Scientist: This site on a DUF1798 family protein from Bacillaceae is mostly helical, with leucines lying among charged side chains, many of them glutamates. How does a nanobody cover the greasy parts while accommodating groups that prefer water?

The target is: MAGMTKELAQLTELLLSKVAEAEEIYRQAREEEKTFDFYQVIKPYADEVKELADRWEDLAKEWQKAAKPKHISPLQIQNTHNNLLQVSVHCHIPQSSKSRFIKHCNASAYVLEQVKQLLS

The starting nanobody is: EVQLVESGGGLVQAGGSLRLFCAASGFTVSSAAMAWLRQAPGKRREWVALINSDGDTLYAKSVKDRFTISRDNAKNTVSLQMNSLKPEDTAIYFCAKLEVSNGRASYSWGQGTQVTVSS

Modelled complex:
């Protein structure tokens, strides 16, 4: 229990840092009109985020079931996982919709911030 | 106003060690999550290490067991001890403050310090 919530808190903070990193990647890609190699750059990044997000989702669902935290639903946890995966790819694609990208970043950060606050 | 100034970069031979420092002003490092990121030529800026307000540390797999992030609350600094350096560690290293509020996560950055590892 204590080890699970500590790992969940650590992953939550790391994923918040990944959202911040993704927003920076997107900003630089649009400013520099940069293209990224899929296999050398995009996929390794997306795989790294997926590994973290998968583990986070597993722990967050177990925590949600056990603690029944206020205002955090299993659907929000699942949607956050999906949004993080999309963000990890779309941050490398400057032609992708800016408004949709930012919306996914913010939706992810909102849930992650709520989880962080409830665990503190 | 948040300011971050990195120092301690330089040229070092592979297998060597180097310690980077980040002087912070405008906020207290112990109240924030602080990170080191790096950017090699032609690559994207990538996360290296994080220390949160509770003092818990996290590392990228590529640097785990070689790099150590720490902070000195009295001096309001964050540092990165880098051991067993490899040529692939060559990059500009940035100190960053993770900003989280109102459903947004972003970084405040320093200007960076160059680390060059020769083979």
């Amino acid at each position: 229990m204590a080890g699970m919530t500590k790992e969940l808190a650590q992953l939550t903070e790391l994923l918040l840092s990944k959202v911040a990193e993704a927003e920076e990647i997107y900003r630089q890609a649009r400013e520099e009109e940069k293209t990224f190699d899929f296999y050398q750059v995009i996929k390794p990044y997306a795989d790294e985020v997926k590994e973290l997000a998968d583990r986070w989702e597993d722990l967050a669902k177990e925590w949600q079931k056990a603690a029944k935290p206020k205002h955090i639903s299993p659907l929000q946890i699942q949607n956050t996982h999906n949004n993080l995966l999309q963000v990890s790819v779309h941050c490398h694609i400057p032609q992708s919709s800016k408004s949709r990208f930012i919306k996914h970043c913010n939706a992810s950060a909102y849930v992650l911030e709520q989880v962080k606050q409830l665990l503190s | 106003e948040v300011q971050l100034v990195e120092s301690g970069g330089g040229l070092v031979q592979a297998g060597g060690s180097l310690r980077l420092f980040c002087a912070a002003s405008g906020f207290t490092v112990s109240s924030a999550a602080m990170a080191w990121l790096r950017q090699a030529p032609g690559k994207r800026r990538e996360w290296v290490a994080l220390i949160n307000s509770d003092g818990d540390t996290l590392y990228a797999k590529s640097v785990k067991d070689r790099f150590t992030i720490s902070r000195d609350n009295a001096k309001n600094t964050v540092s990165l001890q880098m051991n067993s350096l490899k040529p692939e560690d060559t990059a500009i290293y940035f100190c960053a403050k993770l900003e989280v509020s109102n459903g947004r996560a972003s970084y405040s950055w320093g200007q960076g310090t160059q680390v060059t590892v020769s083979s």

Colleague: We can follow that mutation by mutation, comparing each trial with the best design so far, the reference. Each effect is inferred from a model of the complex, so structures and outcomes alike are computed, not measured. Numbering is sequential along each chain, with no antibody scheme.

Scientist: Does N52D, in the binder's CDR2, leave affinity intact?

Colleague: No, predicted affinity drops. N52 only grazes target E13, and with aspartate there the binder has no reliable placement. A negative charge beside that glutamate may be repelled.

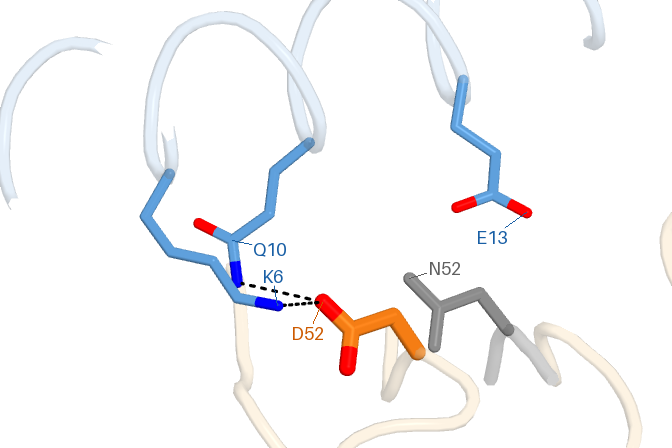
Binder mutation N52D, with the old side chain gray, the new one orange, and target K6, Q10 and E13 blue. Only one of the repeated predictions is pictured each time, with dashes for its possible hydrogen bonds; the text counts only contacts that most of the models share.

Scientist: With Y107G, in CDR3, is binding tightened or loosened?

Colleague: Loosened, by the prediction. Y107 lies against target S17, A20 and E21 and hydrogen-bonds to the S17 backbone. Glycine has neither ring nor hydroxyl, which probably explains why no clear pose emerges.

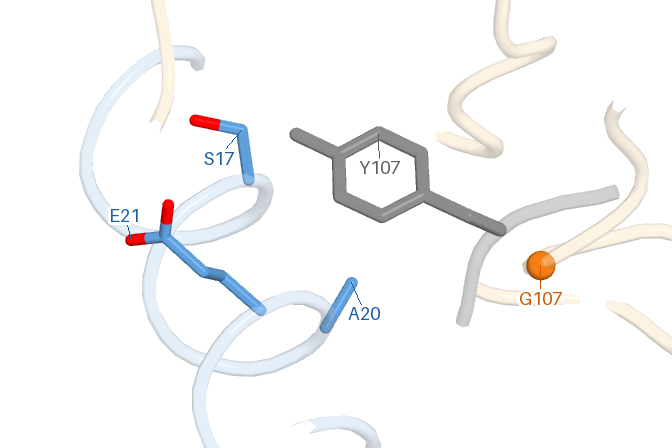
Y107G laid onto the reference pose, with target S17, A20 and E21.

Scientist: Would you expect R104L, also in CDR3, to help the binder engage?

Colleague: No, it is predicted to hinder engagement. R104 forms a salt bridge with target E23. Leucine cannot pair with that charge, a likely reason the variant's placement is uncertain.

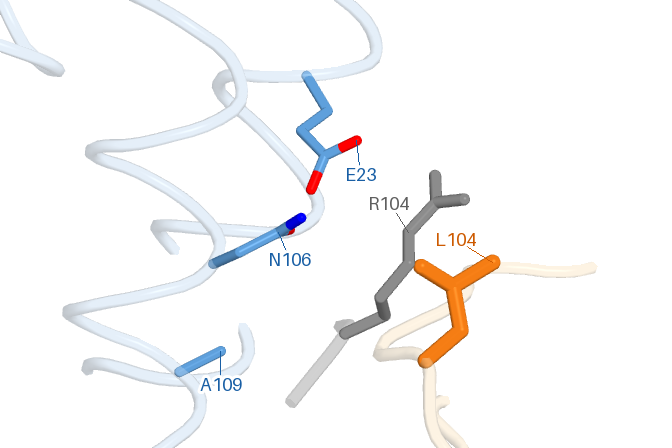
R104L laid onto the reference pose, with target E23, N106 and A109.

Scientist: Is Y107Q likely to make the binder stickier?

Colleague: No, less sticky in the model, with no dependable pose. Glutamine can still hydrogen-bond, so this and the glycine result suggest that the broad ring against target S17, A20 and E21 matters.

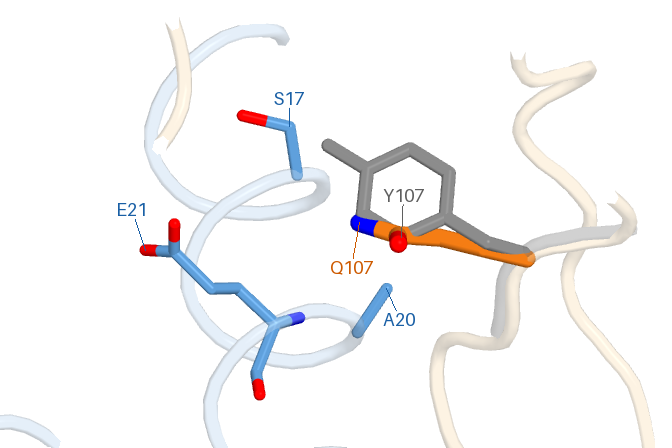
Y107Q laid onto the reference pose, with target S17, A20 and E21.

Scientist: Should I expect V100S, in CDR3, to leave binding intact or change it?

Colleague: Change it, for the worse, as computed. V100 rests against target L16 and E113, while serine's contacts cannot be assigned. A small polar group presumably covers that leucine less well.

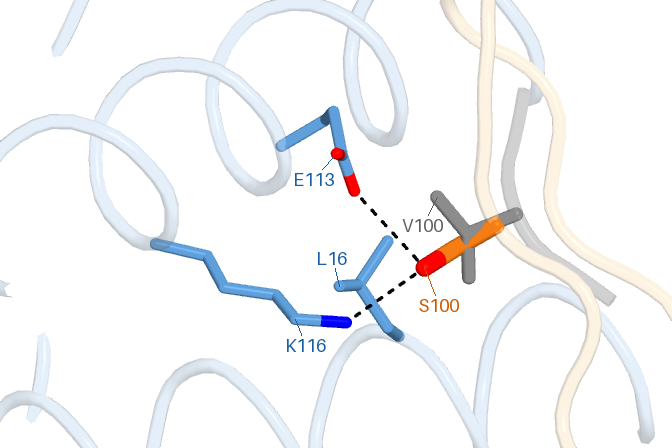
V100S with target L16, E113 and K116.

Scientist: Does the binder's affinity survive R104Y?

Colleague: No, modelled affinity falls, and the pose is unresolved. Tyrosine, like leucine, is neutral, so both results point to the lost salt bridge with target E23.

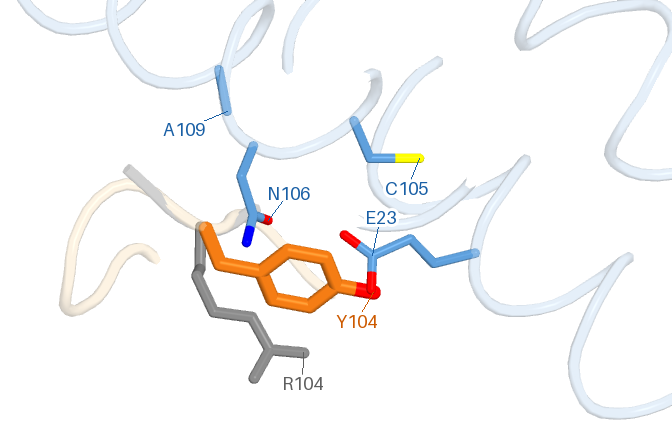
R104Y laid onto the reference pose, with target E23, C105, N106 and A109.

Scientist: Does A105K, in CDR3, tighten or loosen binding?

Colleague: It is predicted to loosen it. The A105 methyl nestles against target L16, V19 and A20. Lysine yields no trustworthy pose, perhaps being too long and too charged for that nonpolar patch.

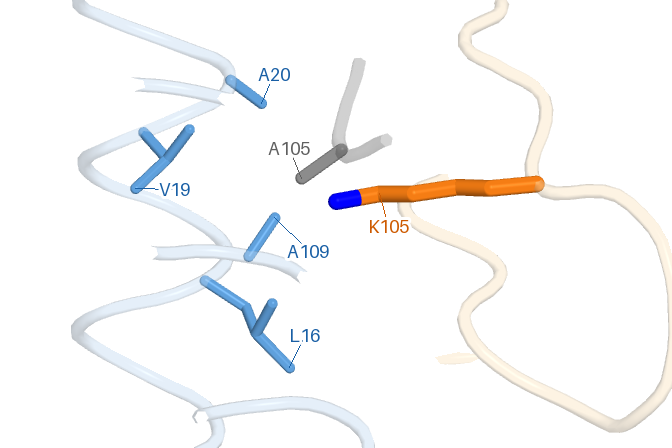
A105K laid onto the reference pose, with target L16, V19, A20 and A109.

Scientist: Would D54E, in CDR2, help the binder engage?

Colleague: Yes, it is expected to help, and this variant becomes the reference. Glutamate keeps the charge and adds a methylene, but neither residue touches the target consistently, so the contacts don't explain the gain.

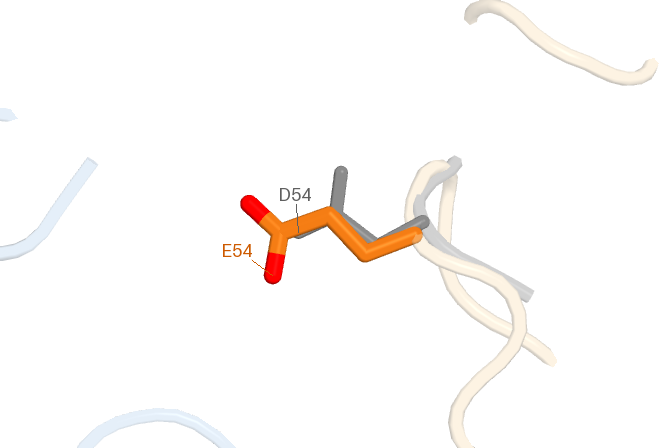
D54E, with no target residue near enough to draw.

Scientist: With D54E carried forward, is A105G likely to make the binder stickier?

Colleague: No, the prediction is far less sticky, without a settled pose. In this reference A105 touches target L16 and V19. Glycine removes that methyl and frees the backbone, and either could be costly.

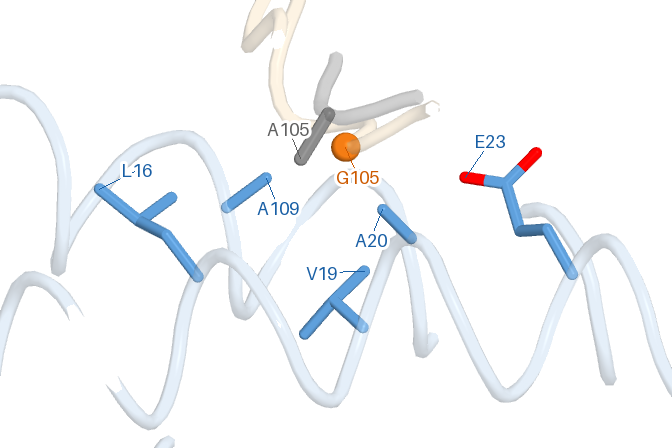
A105G laid onto the reference pose, with target L16, V19, A20, E23 and A109.

Scientist: On this reference, should V100S leave binding intact or change it?

Colleague: Change it, much for the worse, in the model. V100 still meets target L16 and E113, and serine again leaves the placement in doubt. Nonpolar bulk seems useful here in both backgrounds.

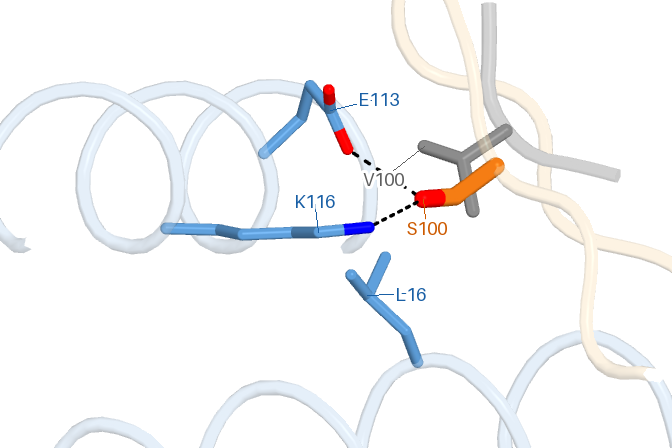
V100S beside target L16, E113 and K116.

Scientist: Does A105Y leave the binder's affinity intact?

Colleague: No, predicted affinity drops sharply, and no convincing pose remains. A ring probably cannot fit where alanine meets target L16 and V19. Taken with glycine and lysine, that suggests a narrow size tolerance.

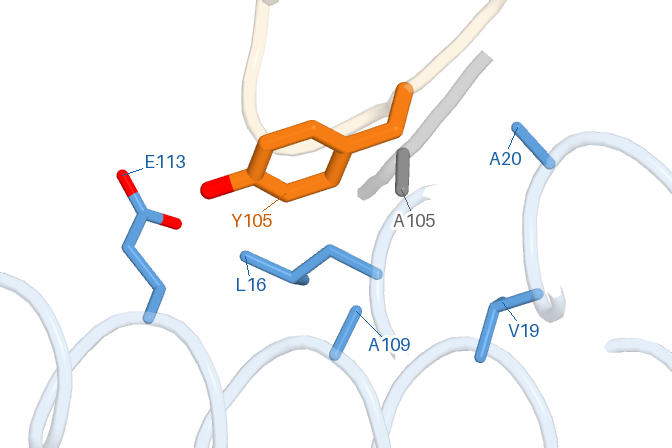
A105Y with target L16, V19, A20, A109 and E113.

Scientist: With G103R, in CDR3, is binding tightened or loosened?

Colleague: Greatly loosened, as computed. G103 makes a backbone hydrogen bond with target E113, whereas the arginine variant cannot be placed reliably. Arginine has the same backbone groups, so the trouble may be its bulk or a loop shape that needs glycine.

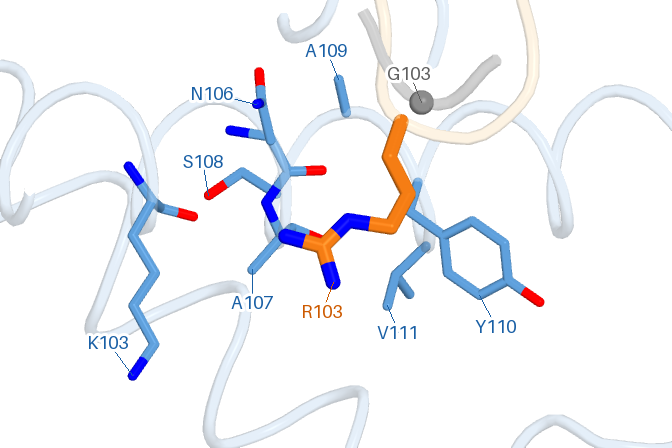
G103R laid onto the reference pose, with target residues including N106, A109 and Y110.

Scientist: Would you expect D56T, in CDR2, to help engagement?

Colleague: No, predicted engagement is about the same, so the reference keeps D56. Aspartate forms a salt bridge with target K6 and touches target Q10, while threonine keeps only the Q10 contact. That bridge apparently adds little, as often happens when water competes for the charges.

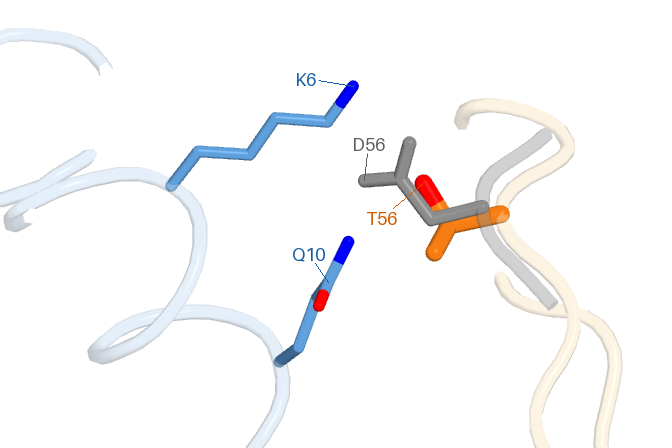
D56T with target K6 and Q10.

Scientist: Is A33K, in CDR1, likely to make the binder stickier?

Colleague: Yes, far stickier by prediction, and it joins D54E in the reference. Alanine merely touches target E13. Lysine keeps that contact and adds a salt bridge, plausibly compensating a carboxylate that the binder partly shields from water.

The pose also shifts. Binder framework residue R44 gains contact with target V41 and a hydrogen bond to target H92, while binder E46 comes close to the like charge of target E48. Binder W47 loses its backbone hydrogen bond with target E21, and binder N52 and L58 leave target E13 and L14, respectively. The gain may therefore reflect the rearrangement as well as the bridge.

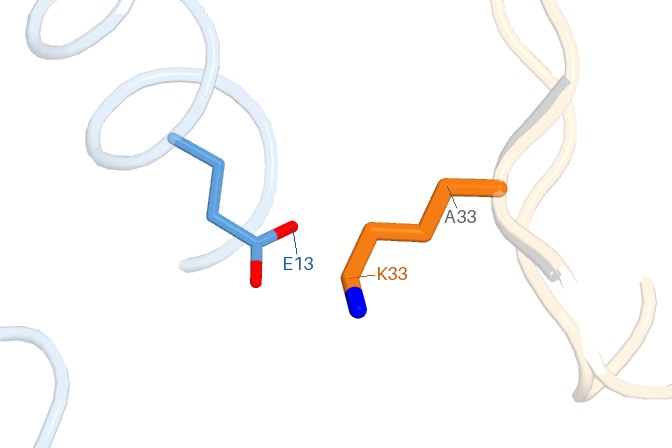
A33K with target E13, the previous binder laid onto the new pose.

Scientist: Should I expect A105L to preserve binding or change it?

Colleague: Change it, and the prediction is far worse. A105 now sits against target L16 and S17, and leucine gives no clear pose. Since leucine is also nonpolar, size is the likely obstacle.

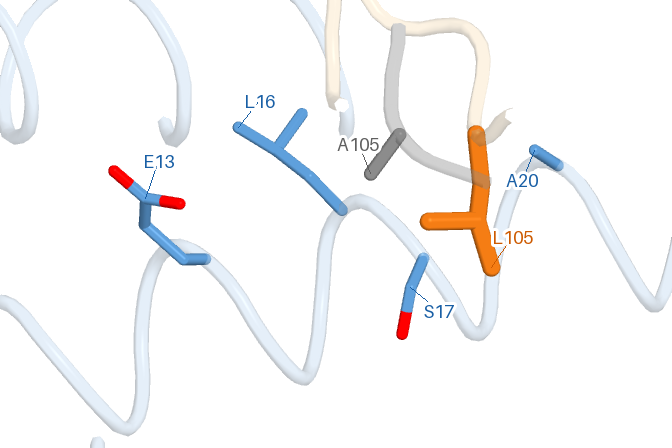
A105L with target E13, L16, S17 and A20.

Scientist: Does K33E leave the binder's affinity intact?

Colleague: No, computed affinity falls steeply, and the placement becomes uncertain. The reversal removes the salt bridge with target E13 and would put like charges together, supporting the idea that lysine's charge matters.

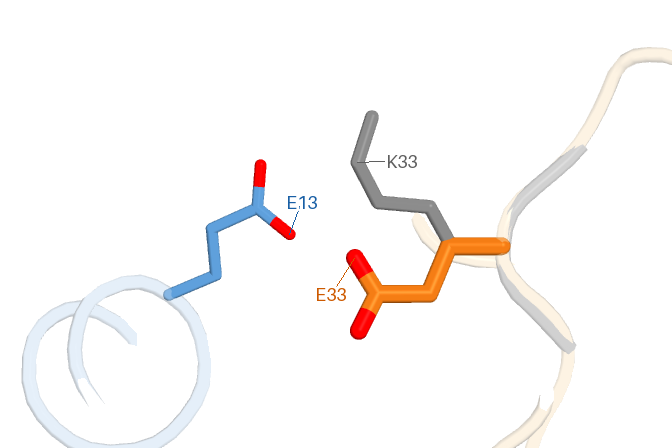
K33E laid onto the reference pose, with target E13.

Scientist: Which design comes out best overall?

Colleague: The one carrying A33K and D54E, which is predicted to bind far better than the start and has a confidently modelled interface.

Its sequence is: EVQLVESGGGLVQAGGSLRLFCAASGFTVSSAKMAWLRQAPGKRREWVALINSEGDTLYAKSVKDRFTISRDNAKNTVSLQMNSLKPEDTAIYFCAKLEVSNGRASYSWGQGTQVTVSS

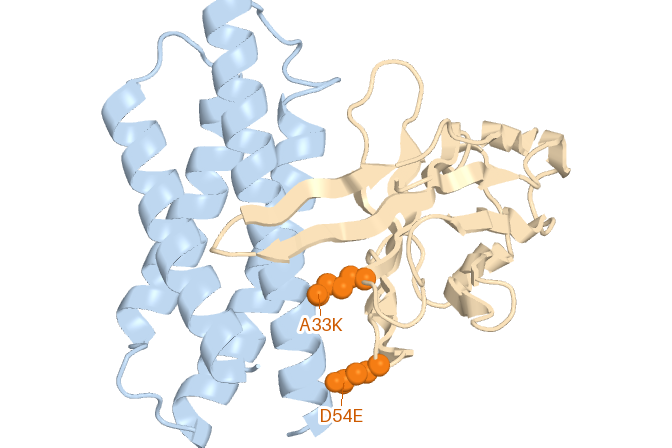
The final complex, with the target pale blue, the binder pale orange, and binder K33 and E54 as orange spheres.

Scientist: So what does this target want from a binder?

Colleague: The predictions favor a positive side chain at binder position 33, paired with target E13. In CDR3 they favor alanine at 105 against target L16 and S17, glycine at 103 for the backbone bond with target E113, and valine at 100, which ends up against target E13 and K116. They also prefer binder E54, for unclear reasons. Binder R104 and Y107 beat their replacements in the starting design, though neither is among the final contacts.

The framework and CDR2 supply much of the remaining surface. Binder W47, L50 and L58 cover a patch that includes target L11, L14 and L52, binder R44 lies against target I25, V41 and Y45, and binder Y59 and K61 make backbone hydrogen bonds with target R55 and E51. Those positions are untested, while the salt bridge from binder D56 looks dispensable, at least before the pose shifts.

The predictions argue against acids at binder positions 33 and 52 near target E13, serine at 100, arginine at 103, and side chains either smaller or much larger than alanine at 105.